Engineer: The target is a DUF3244 domain-containing protein from Bacteroidaceae: MKPFLLGCLFALVCINAFGEEVNIELQKKEKEAGTRSLSFAPTATHDGNALYIYYEDYLLTNLQVTVKDLSGNTVYSNVIIVSYNQPYAFALNNVESGEYMLELSYENKSLYGYFYIIKH

The starting nanobody, numbered sequentially like the target, is: QVQLQESGGGLVQPGGSLTLSCAASGYTYNIIKMGWFRQAPGKENEGVAAILLNIGFPTYADSVKGRFTISRDNAKDTVYLRMNSLKPEDTAIYYCASKTFGPGTFKQFRYWGQGTQVTVSS

Here is the predicted structure of the unmutated complex.
Amino acid sequence: MKPFLLGCLFALVCINAFGEEVNIELQKKEKEAGTRSLSFAPTATHDGNALYIYYEDYLLTNLQVTVKDLSGNTVYSNVIIVSYNQPYAFALNNVESGEYMLELSYENKSLYGYFYIIKH
Amino acid sequence: QVQLQESGGGLVQPGGSLTLSCAASGYTYNIIKMGWFRQAPGKENEGVAAILLNIGFPTYADSVKGRFTISRDNAKDTVYLRMNSLKPEDTAIYYCASKTFGPGTFKQFRYWGQGTQVTVSS
Repeated sequence: MKPFLLGCLFALVCINAFGEEVNIELQKKEKEAGTRSLSFAPTATHDGNALYIYYEDYLLTNLQVTVKDLSGNTVYSNVIIVSYNQPYAFALNNVESGEYMLELSYENKSLYGYFYIIKH
Repeated sequence: QVQLQESGGGLVQPGGSLTLSCAASGYTYNIIKMGWFRQAPGKENEGVAAILLNIGFPTYADSVKGRFTISRDNAKDTVYLRMNSLKPEDTAIYYCASKTFGPGTFKQFRYWGQGTQVTVSS
């Protein structure tokens, strides 16, 4: 009989395509000294199956979306458009369970964050 | 507001097949994902299959992989669940649900249909 897994009590193992989205914490890839832009930044979530990219301002064009495994291999790459009323959703095909890095690049800025996929 | 209407349930013998339909109406342009959930008597609601509408990417519960197929017809705002090799354990009320996008906290399956009964029995 399958044991009651400790993972069922932790957020990581409760993430699935039928549940709520979990935030991917995004950080700036490089920090410059001095003044920084006050413009909106895109945000991201996932549900263990799909990733969702959100933007709370009118429009962001030419948003480069990259997902890499921890060895640095690109498993997803696209250039998308997002707006406050039209987020972007995509799936990672043929990936193993594990940790991945999401990178978002736009307007000479880069954001990155890590997330974990559990395949069942 | 989104309304979901299931159809296609019924009585079928073990090993048989059935196809469920779920038609969405209302503000359907906001729907990112649609899915099927089921609840058997005395059991908790469980996810069965879901599909990302923009790219047609499906996901299945382990218990139905290889037997069930979810598909979409975006022109009709409809998703289908083709159920093959049905077992008595598949007996349940099947609910269609949709996940919509929007500002803030609506990052879960928000709108649900009324359900359609599937009974797998000799």

Analyst: Every structure here is a computed model, and every binding outcome a prediction drawn from it.

Engineer: Does the binder candidate Gly35Glu/Gln108Leu improve, impair or maintain binding?

Analyst: It likely improves it, and becomes the baseline. In CDR3, Gln108 rests against the target's Glu20, whereas Leu108 packs on Glu21, Tyr52 and Tyr54 and makes backbone hydrogen bonds to Glu21 and Tyr54. Several other binder contacts shift, with Arg110 gaining a hydrogen bond. In CDR1, Gly35 has no steady contact, and Glu35 puts a negative charge near the target's Asp47. Leucine against aromatic rings looks the likelier benefit, but neither substitution is tested alone.

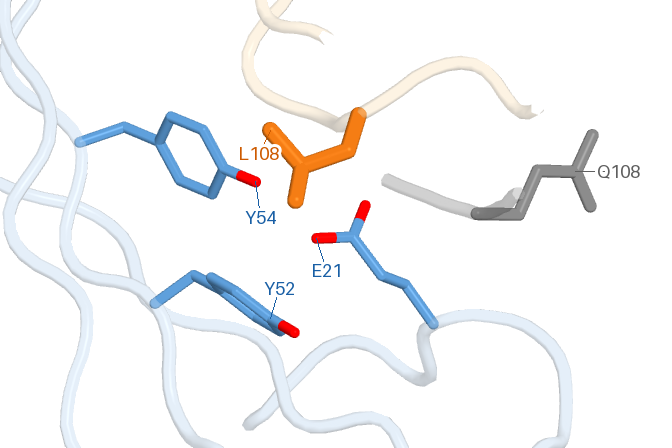
Gln108Leu beside target Glu21, Tyr52 and Tyr54, with the old side chain gray, the new one orange and target residues blue. In every panel, a dashed line is a polar contact in that particular model; the description keeps to bonds found in a majority of the models.

Engineer: Is the Arg110Phe variant a weaker or stronger partner?

Analyst: Much weaker, the prediction suggests, so we keep arginine. This CDR3 residue hydrogen-bonds to the backbone of the target's Phe18, and with phenylalanine no reliable complex emerges. An uncharged ring may be a poor match for this loop, which also carries Glu20 and Glu21.

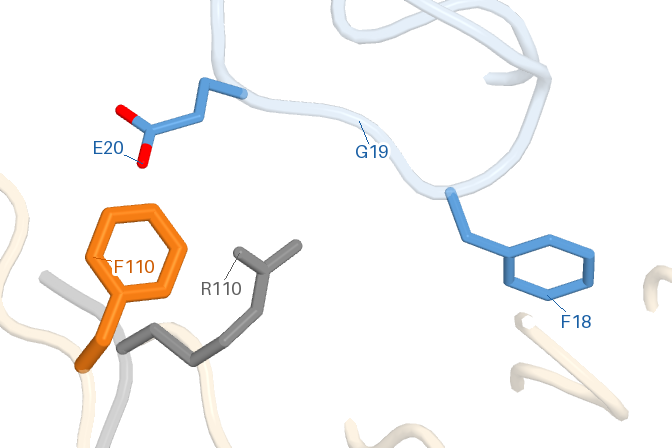
Arg110Phe overlaid on the baseline's pose, near target Phe18, Gly19 and Glu20.

Engineer: Does Leu52Val reduce affinity?

Analyst: Yes, predicted affinity falls sharply, and the baseline stands. Leu52 in CDR2 lies against the target's Ala50 and Phe90, while the valine variant finds no convincing binding position. Valine is also hydrophobic, but shorter and branched nearer the backbone, so it may not reach that patch.

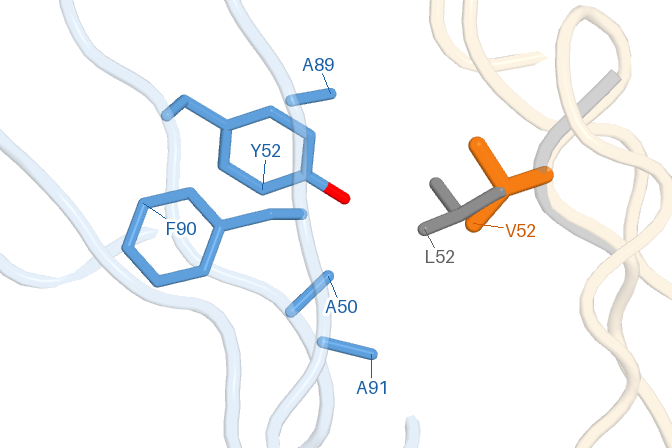
Leu52Val overlaid on the baseline's pose, near target Ala50, Tyr52, Ala89, Phe90 and Ala91.

Engineer: How does Gly104Ala change binding?

Analyst: It leaves modelled binding about as it is, and is not adopted. Either residue at this CDR3 position only grazes the target's Tyr84, so the added methyl has little to grip. The binder's Pro103 loses its contact with Tyr84, and Leu108 its hydrogen bond to Tyr54, at no evident cost.

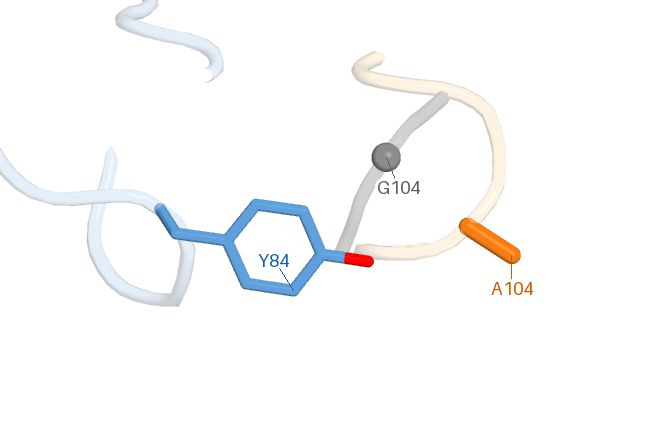
Gly104Ala beside target Tyr84.

Engineer: Would you call Phe106Met affinity-enhancing, reducing or neutral?

Analyst: Affinity-enhancing in the model, and it joins the baseline. Phe106 in CDR3 touches the target's Tyr54 and Glu56. Methionine keeps both and adds Thr43 and Tyr55, while the binder's Ile32 picks up the target's Pro87. A flexible chain probably follows this surface better than a rigid ring does.

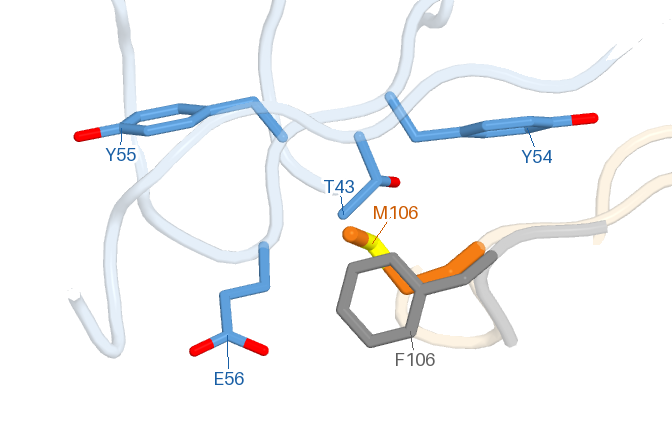
Phe106Met among target Thr43, Tyr54, Tyr55 and Glu56.

Engineer: How does Lys99Arg affect the favourability of binding?

Analyst: Computed favourability drops steeply, so lysine stays. Lys99 in CDR3 forms a salt bridge with the target's Asp47 and a hydrogen bond to the Gly19 backbone. Here arginine makes neither, merely brushing Gly19 and Glu21, and the binder's Leu108 loses its bond to Tyr54. The charge is unchanged, so the missing polar contacts in this model are the probable cause.

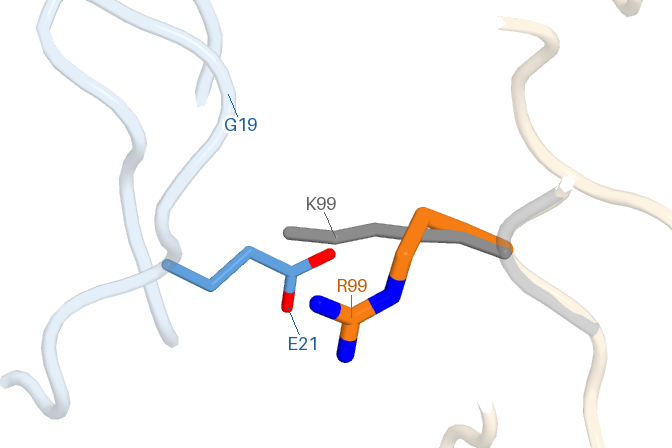
Lys99Arg near target Gly19 and Glu21, with the old binder overlaid on the new pose.

Engineer: What is your estimate for Leu53Thr?

Analyst: It likely maintains binding, and the baseline is unchanged. Neither residue at this CDR2 position holds a steady contact with the target, which may be why the switch to a small polar group matters little. The binder's Thr59 gains a hydrogen bond to the target's Asn49, without apparent benefit.

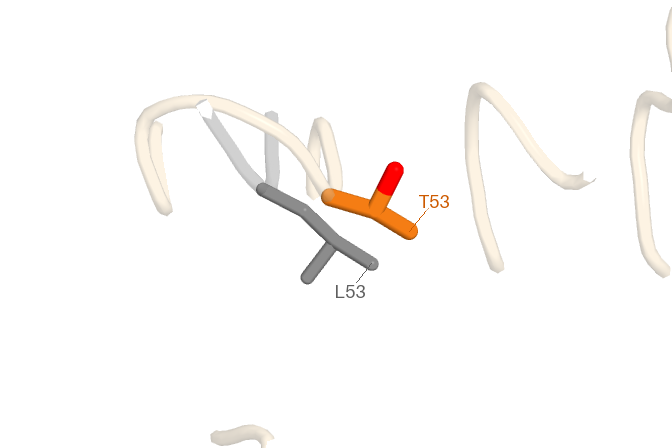
Leu53Thr, with no target residue close enough to be drawn.

Engineer: Does Leu108Glu make a stronger or weaker partner?

Analyst: A far weaker one, by prediction, so leucine remains. Leu108 nestles against the target's Glu21, Tyr52 and Tyr54, and the glutamate variant yields no dependable complex. Replacing a hydrophobic group with a negative charge, beside aromatic rings and an acidic loop, plausibly costs packing and adds repulsion.

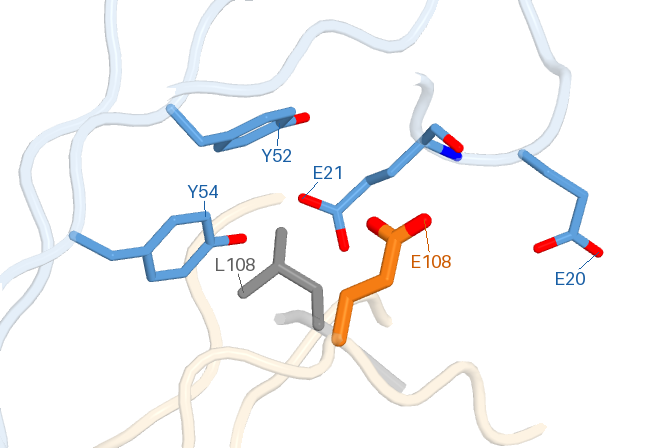
Leu108Glu overlaid on the baseline's pose, near target Glu20, Glu21, Tyr52 and Tyr54.

Engineer: Does Thr59Ile lower affinity?

Analyst: No, predicted affinity rises, and this is the new baseline. Thr59 in CDR2 touches only the target's Asn49, while isoleucine also reaches Phe18, Ala91 and His120. The larger nonpolar side chain seems to fill the space between them, outweighing the contacts that the binder's Leu108 loses with Tyr54.

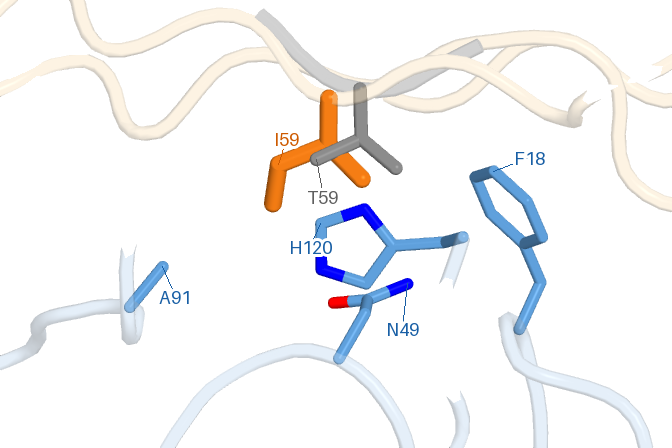
Thr59Ile among target Phe18, Asn49, Ala91 and His120.

Engineer: What does Ile59Gln/Gly104Ala do to binding?

Analyst: It badly erodes modelled binding, and both substitutions are dropped. Gln59 keeps the target's Phe18 and Asn49, hydrogen-bonds to the latter and adds Ala17, but gives up Ala91 and His120. Gly104 now has a backbone hydrogen bond with the target's Tyr84, whereas Ala104 makes no lasting contact. The binder's Leu52 also loses Ala89, and Met106 loses Thr43. Gly104Ala alone is neutral on an earlier baseline, but that one lacks the Tyr84 bond, so either substitution could be responsible.

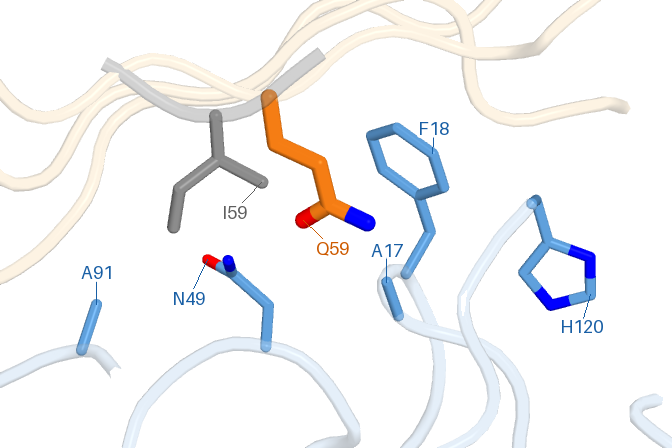
Ile59Gln near target Ala17, Phe18, Asn49, Ala91 and His120.

Engineer: How would you categorise Lys99Arg on the present baseline?

Analyst: Affinity-neutral in this prediction, and lysine is retained. This time arginine preserves the salt bridge to the target's Asp47 and the bond to the Gly19 backbone, and also packs against Asp47. The binder's Ile32 gains Ala89. The two results suggest that keeping those polar contacts matters more than which basic residue makes them. Why arginine manages it only here is unclear.

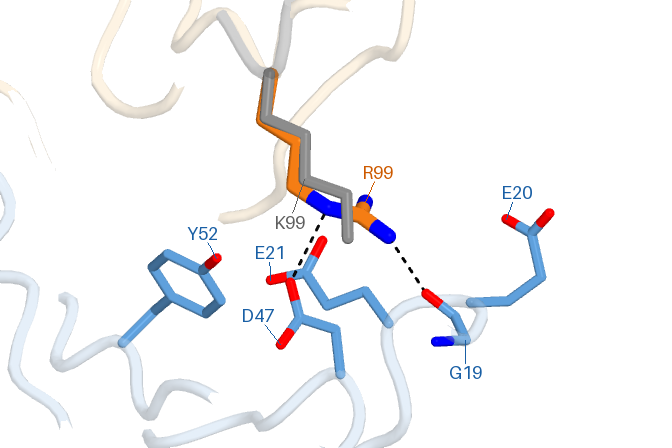
Lys99Arg near target Gly19, Glu20, Glu21, Asp47 and Tyr52.

Engineer: Does Lys33Trp move the favourability of binding up or down?

Analyst: Far down, as computed, so the baseline holds. Lys33 in CDR1 pairs with the target's Asp47 and hydrogen-bonds to Asn49 and Tyr52. With tryptophan, the binder has no credible placement. A bulky neutral ring cannot supply the salt bridge and probably crowds this polar site.

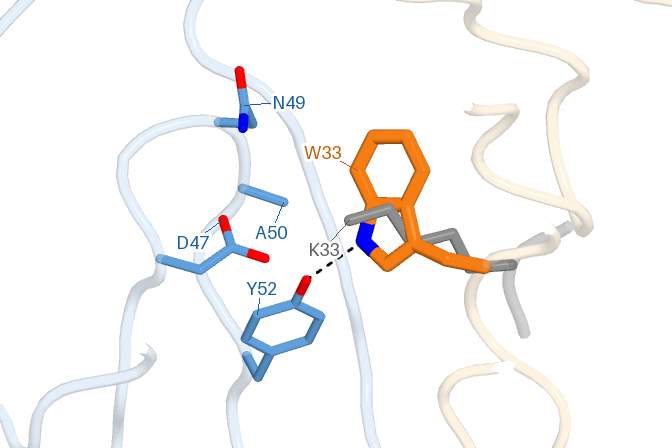
Lys33Trp near target Asp47, Asn49, Ala50 and Tyr52.

Engineer: Would Pro103Ala improve, impair or maintain binding?

Analyst: It likely maintains it, and is not carried forward. Pro103 in CDR3 leans on the target's Tyr84 and Asn85, and alanine keeps only Asn85. Neither the proline's rigidity nor its contact with Tyr84 seems essential.

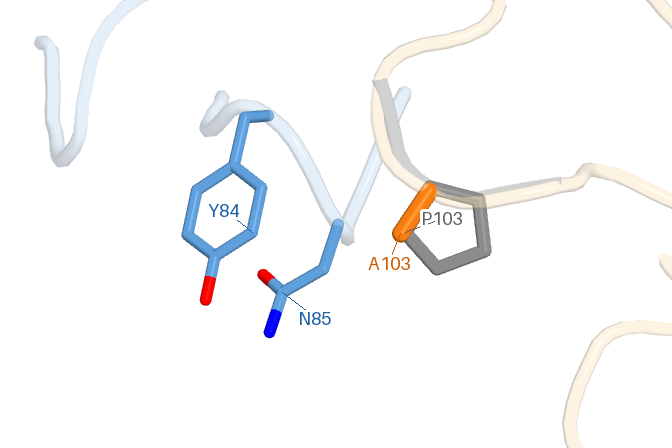
Pro103Ala beside target Tyr84 and Asn85.

Engineer: Is Phe101Tyr/Arg110Lys a weaker or stronger partner?

Analyst: Neither, the model suggests, so the baseline stays. Phe101 in CDR3 packs on the target's Tyr54, Tyr84, Asn85 and Pro87, and tyrosine trades the first two for Gln86. Arg110 now bonds to the Phe18 and Gly19 backbone and forms a salt bridge with Glu20, while lysine hardly reaches Glu20. Elsewhere, the binder's Ile32 and Asn54 gain Ala89, and Met106 loses Tyr55. The contacts don't readily explain the steady result, though keeping a ring at 101 and a positive charge at 110 may help.

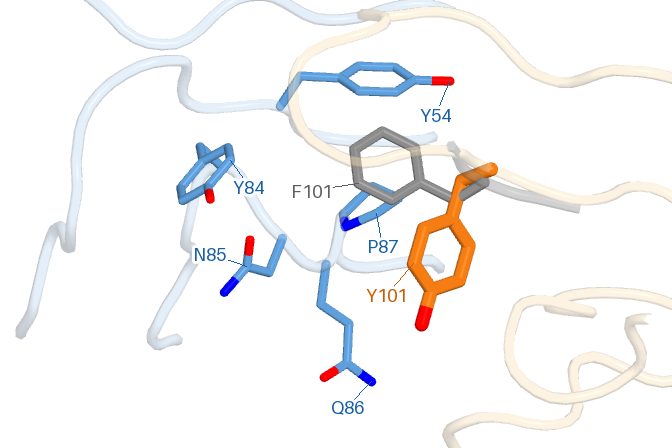
Phe101Tyr near target Tyr54, Tyr84, Asn85, Gln86 and Pro87.

Engineer: Does Arg110Phe reduce affinity on this baseline?

Analyst: Yes, predicted affinity again falls sharply, and arginine stays. No trustworthy complex forms to show what replaces its bonds to the target's Phe18, Gly19 and Glu20. Since the lysine candidate gives those up with little effect, the problem may be the lost charge or the ring's bulk.

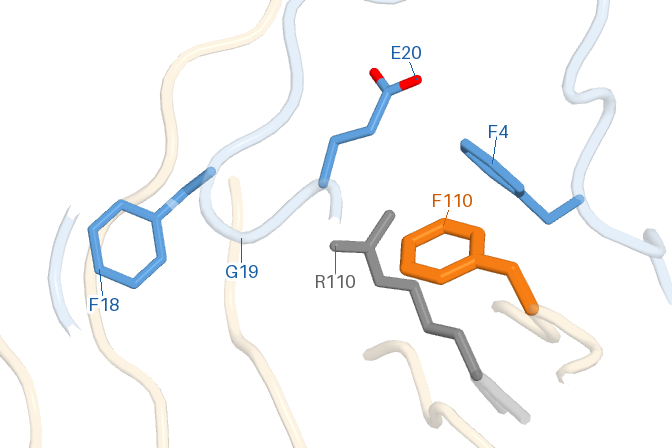
Arg110Phe near target Phe4, Phe18, Gly19 and Glu20.

Engineer: Which design comes out best overall?

Analyst: The one carrying Gly35Glu/Thr59Ile/Phe106Met/Gln108Leu, which has a confidently modelled interface and is predicted to bind far better than the start: QVQLQESGGGLVQPGGSLTLSCAASGYTYNIIKMEWFRQAPGKENEGVAAILLNIGFPIYADSVKGRFTISRDNAKDTVYLRMNSLKPEDTAIYYCASKTFGPGTMKLFRYWGQGTQVTVSS

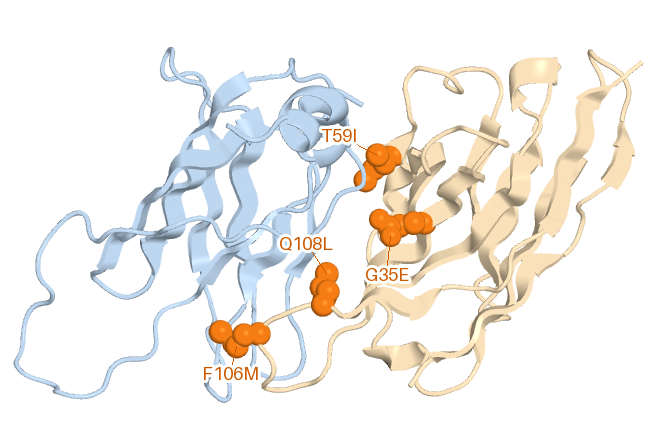
The final complex, with the target pale blue, the binder pale orange and the side chains that differ from the start as orange spheres.

Engineer: What does this target want from a binder?

Analyst: The predictions favor positive charges facing its acidic residues: lysine at binder position 33 and a basic residue at 99 for Asp47, and another at 110 near Glu20. Lysine is the more dependable choice at 99, and arginine makes more contacts at 110.

They also favor well-fitted hydrophobic side chains: Leu52 against the target's Ala50, Ala89 and Phe90, Ile59 between Phe18 and Ala91, Met106 along Thr43 and Tyr54 to Glu56, and Leu108 on Tyr52. An aromatic residue at 101 covers the target's Asn85 and Pro87. Binder positions 53 and 103 tolerate the substitutions tried, and the value of Glu35 is unresolved.

The changes to avoid, according to the models, are aromatic rings in place of Lys33 or Arg110, shortening Leu52 to valine, a negative charge at 108, and glutamine at 59 combined with alanine at 104.